Scientist: The surface this antibody Fv covers on a bacteriocin immunity protein is made of helices and adjoining loops, with hydrophobic and charged side chains side by side.

The target is: MRNGGQLTSQEFEEIKMLACKAIRASNKKSAEPFIKRLDFMQKTLDIEPYKRNVLAELVSYVSAASGRVSDKEHWIGAVNQSLFKLEPSSEDIGEMI

The starting binder is: VH: QVQLVQSGAEVKKPGASVKVSCKASGYTFTSSYIHWVRQAPGQGLEWMGYINPNDGGTSYHQNFKDRVTMTRDTSISTAYMELSRLRSDDTAVYYCARLRKRGSFFGPFDIWGQGTTVTVSS VL: DIVMSQSPSSLSASVGDRVTITCKSSQSLSLPYLIFSFLAWYQQKPGKSPKLLIYWGDMLKSGVPDRFSGSGSGTDFTLTISSLQPEDFATYYCQQYRRGPTFGQGTKLEIK

Modelled complex:
Amino acid sequence: MRNGGQLTSQEFEEIKMLACKAIRASNKKSAEPFIKRLDFMQKTLDIEPYKRNVLAELVSYVSAASGRVSDKEHWIGAVNQSLFKLEPSSEDIGEMI
Amino acid sequence: QVQLVQSGAEVKKPGASVKVSCKASGYTFTSSYIHWVRQAPGQGLEWMGYINPNDGGTSYHQNFKDRVTMTRDTSISTAYMELSRLRSDDTAVYYCARLRKRGSFFGPFDIWGQGTTVTVSS
Amino acid sequence: DIVMSQSPSSLSASVGDRVTITCKSSQSLSLPYLIFSFLAWYQQKPGKSPKLLIYWGDMLKSGVPDRFSGSGSGTDFTLTISSLQPEDFATYYCQQYRRGPTFGQGTKLEIK
């Protein structure tokens, strides 16, 4: 696997940028191009199976957090948890669920 | 509607204990954490700890861990906070607050109880 | 604990004014691998419990008027009220939730 099956810094920053744009879009229709790009990355990146599965979850949570949703804060939390699983930091992010 | 309803005001003497209740309604009690936060007169907010109503697991702030006990009764959707060996500087309003599990690590708190005033005086 | 320093401690303003309140944390609340900051803003009126206004740094809670906005990253955060209304006179708290929760000391907003 290229890069030991890990995301490159550029790939991870693109994932974060696409997720952020989807979540901040005014409605689901405006979010859709960013979600589709994330889904394409999930299917095509040369990454290890665990990270591919986490990225699939991330795409689902970004979709759930996009548009006018009543529990948006909940789904944004799920997105952040998935991002931590993709690229765990040596820094402790506090007590995880 | 989602709400947390707390027990009424308490007046206690130094050395006594107080137990405050927090009854949840309008959501699945075990799906969220219950945090306890207090506010002394004219002061800011001080986090005390939390309980996971699903398994009863707790985490307490260092300042309270020797004096606080948090419990719950899932059959009546109620959380409890008991503070022992009360001192005059424990005089405060005590709040319970909801933290949704998948949405955060230690916040935000989207629903708060109305508060319970505890007065400790000699 | 992460220390939250809030300023000013009190503020007098008139209806219609633009108001800013700042909050500084002793550690970063914005992590390079996350999108949003671990920062909330609450409004508290006398005799009432806190009310969530802003979460994840700059996201507006449903039902909160859009004259409220959050901004900032890292250790420096700002709550802005673009055109102050009579019902906005209250005390405002920031809260970090990267670690065990801590709150700023509050900013009391009073009518001039």

Colleague: The structures are computed, and each change's effect is inferred from a model's rating of the interface, so nothing here is measured. Binder residues carry HC or LC for heavy or light chain, and all others are the target's. Numbering is sequential along each chain.

Scientist: Each variant builds on the best design so far, the parent. What does HC F105P/LC Y33S do to the start?

Colleague: HC Phe105 rests on Met96, and LC Tyr33 on Phe12, Ser89 and Ile93. The variant is a far better predicted binder and becomes the parent. The proline has no steady contact, the serine keeps only Phe12, and LC Leu34 gains Phe84. Shedding bulk may let the loops settle, but neither change can be credited alone.

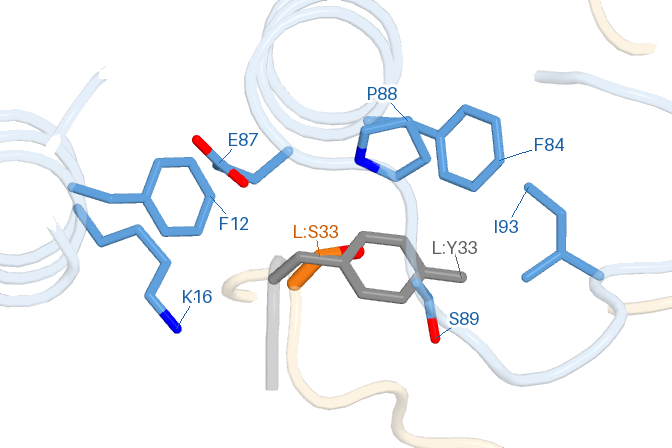
LC Y33S near Phe12, Phe84, Ser89 and Ile93, with the old side chain gray, the new one orange and target residues blue. Here and below, any dashes link polar atoms that lie close in one sampled model; the description keeps to bonds found in a majority of the models.

Scientist: What about LC K61R?

Colleague: LC Lys61, in CDR-L2, lies against Glu73, forms a salt bridge with it and hydrogen-bonds to the Ser70 backbone. Arginine gives a poorer predicted binder. It holds none of those contacts despite its positive charge, so lysine's reach and compact tip probably matter.

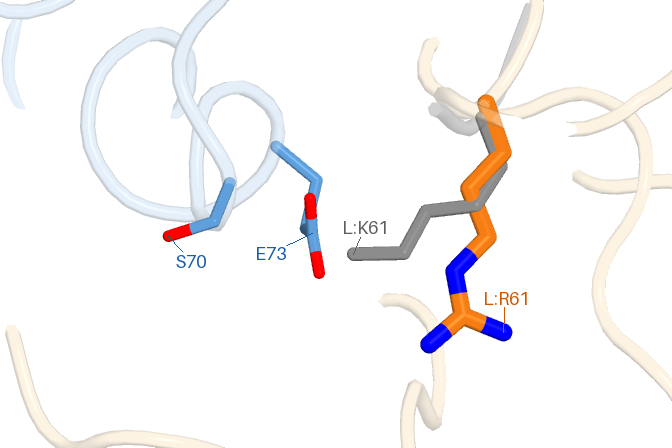
LC K61R beside Ser70 and Glu73.

Scientist: And LC F38I/Y55K?

Colleague: LC Phe38, in CDR-L1, has no steady target contact, while the framework's LC Tyr55 lies against Lys72 and Glu73. This is a far poorer predicted binder, with no reliable placement on the target. The new lysine may be repelled by Lys72, or losing the rings may unsettle the loops.

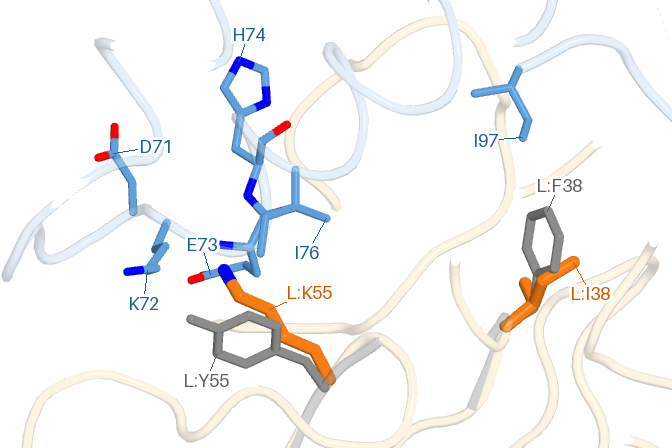
LC F38I/Y55K laid onto the parent's pose, with Lys72, Glu73 and Ile97.

Scientist: How does HC P108F/LC L31Y fare?

Colleague: HC Pro108, in CDR-H3, touches Glu73, and LC Leu31, in CDR-L1, has no consistent partner in this parent. The pair makes a much poorer predicted binder. The phenylalanine still meets Glu73 and the tyrosine reaches Ile93, but HC Arg100 loses His74, HC Arg102 loses Ala78 and LC Tyr55 loses Lys72. Added bulk may push those neighbors off the helix.

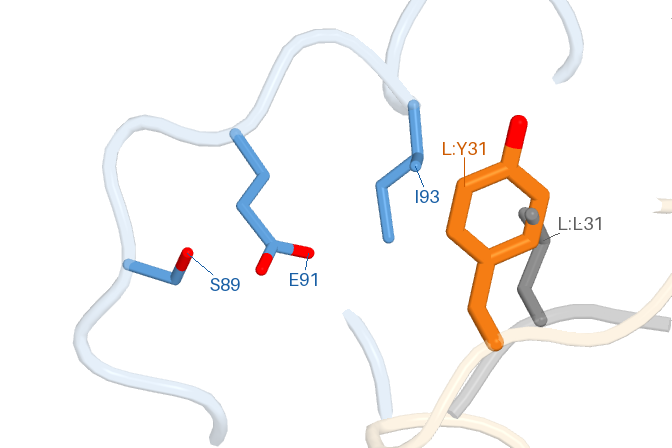
LC L31Y with Ser89, Glu91 and Ile93.

Scientist: What happens with LC F36M/D58L?

Colleague: LC Phe36 covers Ile23 and Ile76, and LC Asp58 forms a salt bridge with Arg24. The result is a far poorer predicted binder. Its position is too uncertain to read contacts from, but it gives up both a rigid ring on a hydrophobic patch and a charge pair, and either could matter.

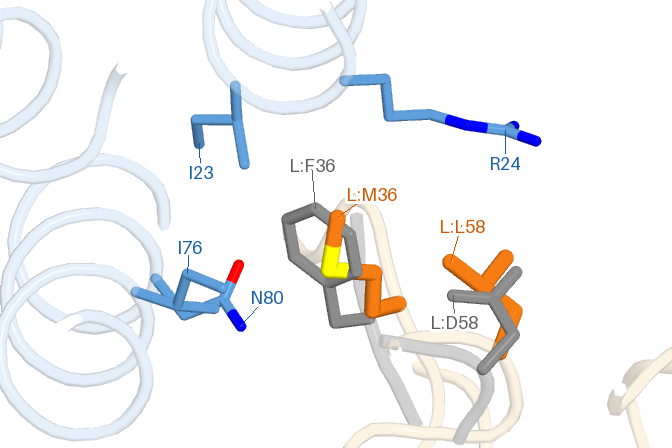
LC F36M/D58L with Ile23, Arg24 and Ile76.

Scientist: And LC S33W/D58W?

Colleague: LC Ser33 touches Phe12, and LC Asp58 pairs with Arg24. With two tryptophans, it is a far poorer predicted binder. LC Trp33 reaches Leu83, Phe84, Asp92 and Ile93, while LC Trp58 lies on Arg24 without balancing its charge. The binder shifts, and HC Arg100 lets go of Asp71 and His74. The extra packing apparently cannot repay the lost salt bridges.

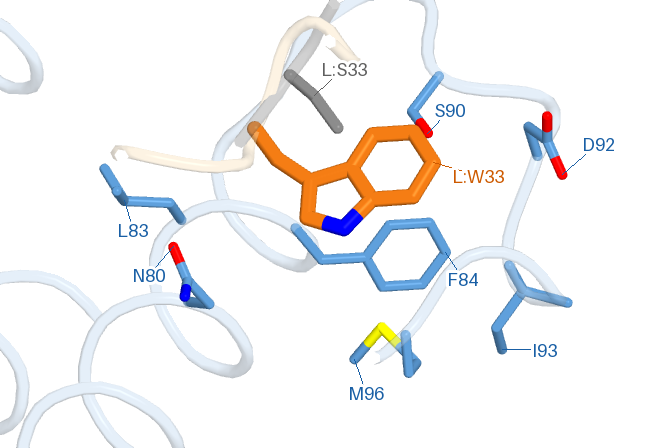
LC S33W among Leu83, Phe84, Asp92 and Ile93.

Scientist: What does HC S104D do?

Colleague: HC Ser104, in CDR-H3, only grazes Met96 and Ile97. Aspartate yields a better predicted binder and is carried forward. It merely brushes Gln81 and Gly94, so its own contacts don't explain the gain. The effect may be indirect: LC Phe38 now meets Ile93 and LC Arg98 forms a salt bridge with Glu91, although HC Arg102 loses His74.

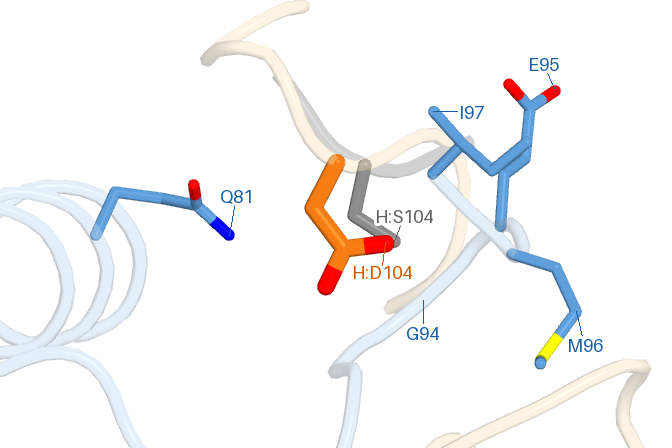
HC S104D near Gln81, Gly94, Met96 and Ile97.

Scientist: How about HC R100W/P105E?

Colleague: HC Arg100 makes a salt bridge with Asp71 and leans on His74, while HC Pro105 has no steady partner. This variant is a far poorer predicted binder and has no dependable pose. Removing a positive charge and adding a negative one probably suits this acid-rich surface badly, though the two effects can't be separated.

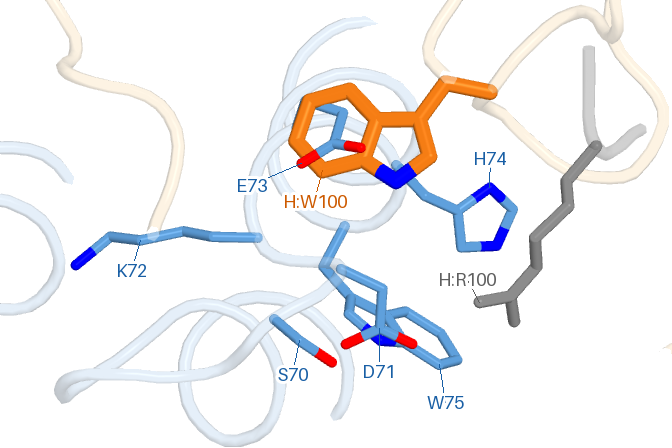
HC R100W laid onto the parent's pose, near Asp71 and His74.

Scientist: And HC P105Y?

Colleague: The proline it replaces has no lasting hold on the target. Tyrosine makes a poorer predicted binder. It reaches Gly77, and HC Asp104 gains a hydrogen bond to Gln81, but HC Arg102 loses Gly77 and LC Lys61 loses its packing against Glu73. Proline's value may lie in shaping CDR-H3.

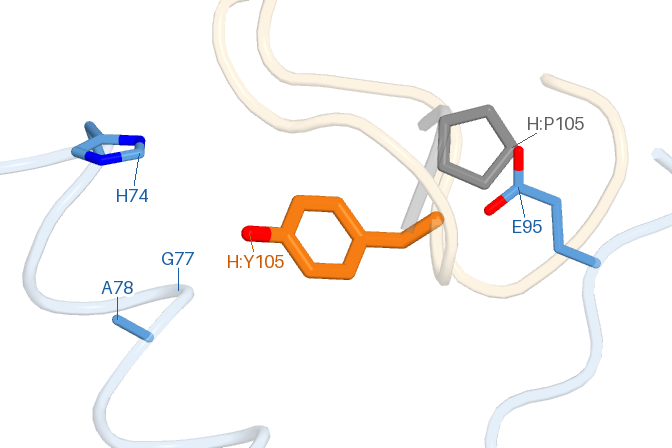
HC P105Y near His74, Gly77 and Ala78, with the parent laid onto the variant's pose.

Scientist: What about LC D58Q?

Colleague: LC Asp58 is CDR-L2's salt-bridge partner for Arg24. Glutamine alone produces a far poorer predicted binder, which can't be placed with confidence. It is polar but longer and uncharged, which suggests that the site needs a short acid. That also fits the leucine and tryptophan variants.

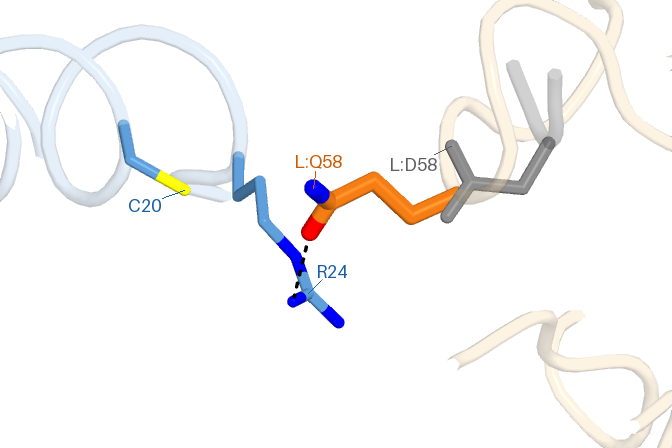
LC D58Q with Cys20 and Arg24.

Scientist: What comes of HC D104H/LC R98W?

Colleague: HC Asp104 skims Gln81 and Gly94. LC Arg98, in CDR-L3, pairs with Glu91 and shares a backbone hydrogen bond with Gly94. As a predicted binder, the variant is about level with the parent, which stays. Both new rings touch Met96, and the tryptophan meets Ile93 as LC Phe38 loses it. New packing may roughly offset the lost polar contacts.

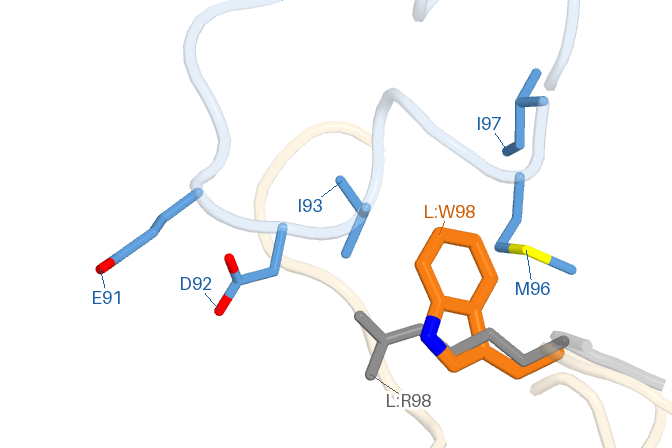
LC R98W with Glu91, Ile93 and Met96.

Scientist: And HC R102I/LC S33Y?

Colleague: HC Arg102 lies over Gly77 and Ala78, and LC Ser33 against Phe12. Together the changes give a poorer predicted binder. The isoleucine touches Tyr61, His74 and Ala78, and the tyrosine Phe12, Phe84 and Glu87. Meanwhile LC Phe38 loses Ile93 and LC Arg98 its bridge to Glu91, which may outweigh those additions.

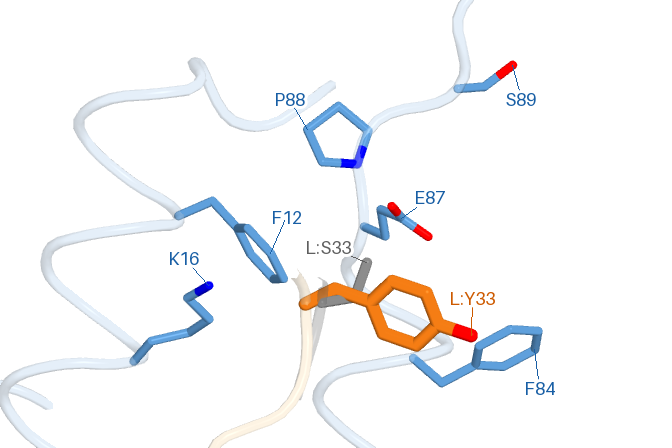
LC S33Y with Phe12, Phe84 and Glu87.

Scientist: How does HC R102T/LC K61N compare?

Colleague: HC Arg102 covers Gly77 and Ala78, while LC Lys61 holds Ser70 and Glu73. A much poorer predicted binder results. Neither new residue keeps a steady contact, the binder moves, and HC Arg100 loses Asp71 and His74. The shorter, neutral side chains probably leave this helix poorly anchored.

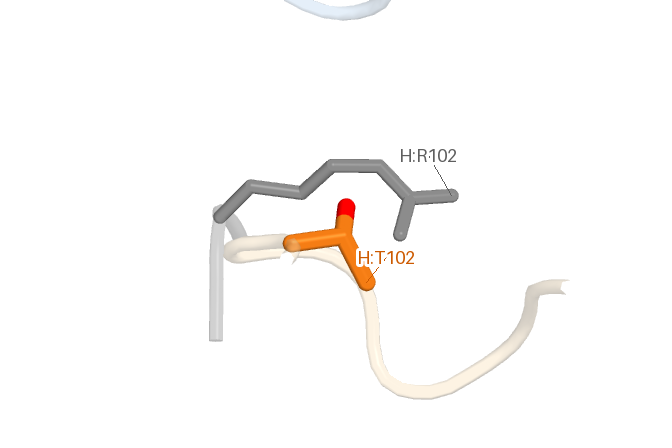
HC R102T, with the parent laid onto the variant's pose and no target residue close enough to draw.

Scientist: What about HC R102Y/D104W?

Colleague: The arginine sits on Gly77 and Ala78, and the aspartate hardly reaches Gln81 and Gly94. This is a better predicted binder and the new parent. The tyrosine keeps the arginine's partners, while the tryptophan spreads over Asn80, Gln81, Phe84 and Ile93. LC Leu34 adds Leu83, and LC Phe36 adds packing and a backbone hydrogen bond with Asn80. The broad tryptophan ring plausibly fills space between the target's helix and loop, but its share isn't isolated.

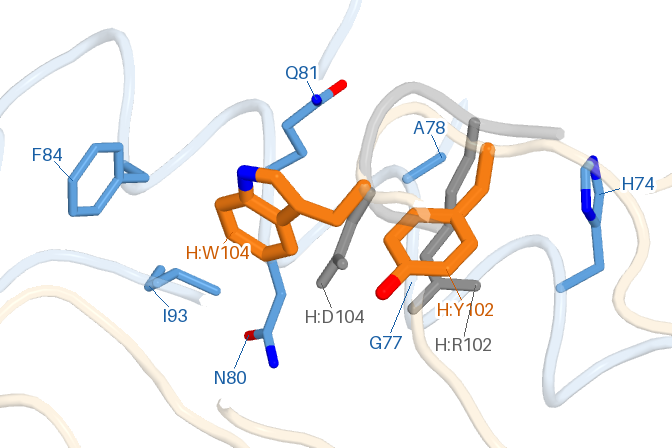
HC R102Y/D104W with Gly77, Ala78, Asn80, Gln81, Phe84 and Ile93.

Scientist: And HC D110G?

Colleague: HC Asp110, in CDR-H3, sits close to the like-charged Glu73. Glycine gives a comparable predicted binder, so the parent stands. It scarcely touches Glu73, while LC Arg98 gains a salt bridge with Asp92 and LC Met59 loses Lys72. The repulsion may be minor, or its relief offset by a looser loop.

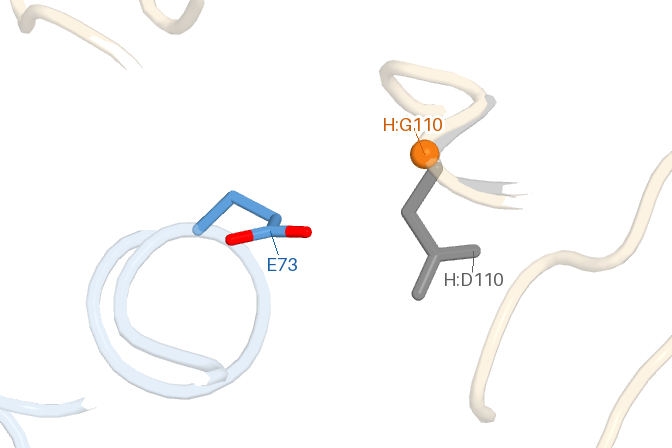
HC D110G beside Glu73.

Scientist: What does HC K101L do?

Colleague: HC Lys101, also in CDR-H3, makes only glancing contact with His74. With leucine, the design is a poorer predicted binder. A backbone hydrogen bond to His74 appears and LC Ser33 gains Glu87, so the contacts don't explain the decline. Losing a positive charge near an acidic surface might contribute.

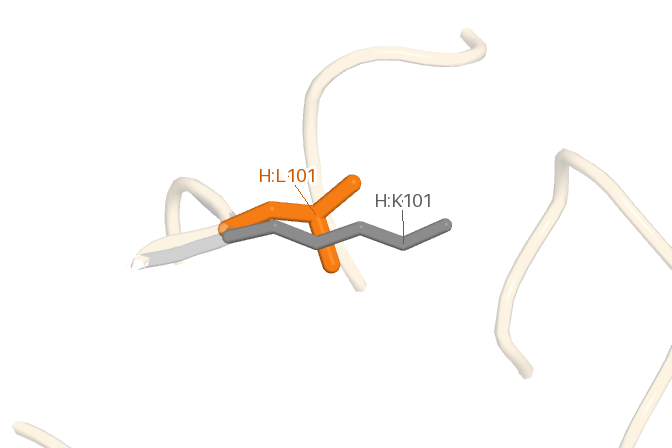
HC K101L, with no target residue close enough to draw.

Scientist: Which design is best overall?

Colleague: The one carrying HC R102Y/S104W/P105 in CDR-H3, its proline coming from F105P, together with LC Y33S. It is a far better predicted binder than the start, with a confidently modelled interface.

Its sequence is: VH: QVQLVQSGAEVKKPGASVKVSCKASGYTFTSSYIHWVRQAPGQGLEWMGYINPNDGGTSYHQNFKDRVTMTRDTSISTAYMELSRLRSDDTAVYYCARLRKYGWPFGPFDIWGQGTTVTVSS VL: DIVMSQSPSSLSASVGDRVTITCKSSQSLSLPSLIFSFLAWYQQKPGKSPKLLIYWGDMLKSGVPDRFSGSGSGTDFTLTISSLQPEDFATYYCQQYRRGPTFGQGTKLEIK

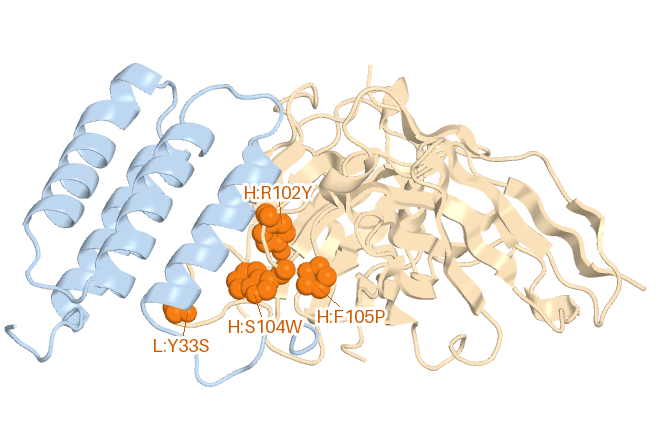
The whole final complex, with the target pale blue, the binder pale orange and side chains that differ from the start as orange spheres.

Scientist: So what does this target want from a binder?

Colleague: The predictions favor well-fitted charge pairs, most clearly LC Asp58 with Arg24 and LC Lys61 with Glu73. HC Arg100 with Asp71 looks important too, though that evidence comes from combined changes.

They also favor hydrophobic cover for the helices: LC Leu34 and LC Ile35 around Leu83, LC Phe36 on Ile23 and Ile76, and the rings of LC Tyr55 and LC Trp56 along Glu73. In CDR-H3 they prefer the aromatic pair HC Tyr102 and HC Trp104, with prolines at HC 105 and HC 108, and in CDR-L1 a small residue at LC 33.

They argue against neutralizing LC Asp58, treating arginine as a stand-in for LC Lys61, putting leucine at HC 101, and adding bulk that gains local contacts while displacing established ones.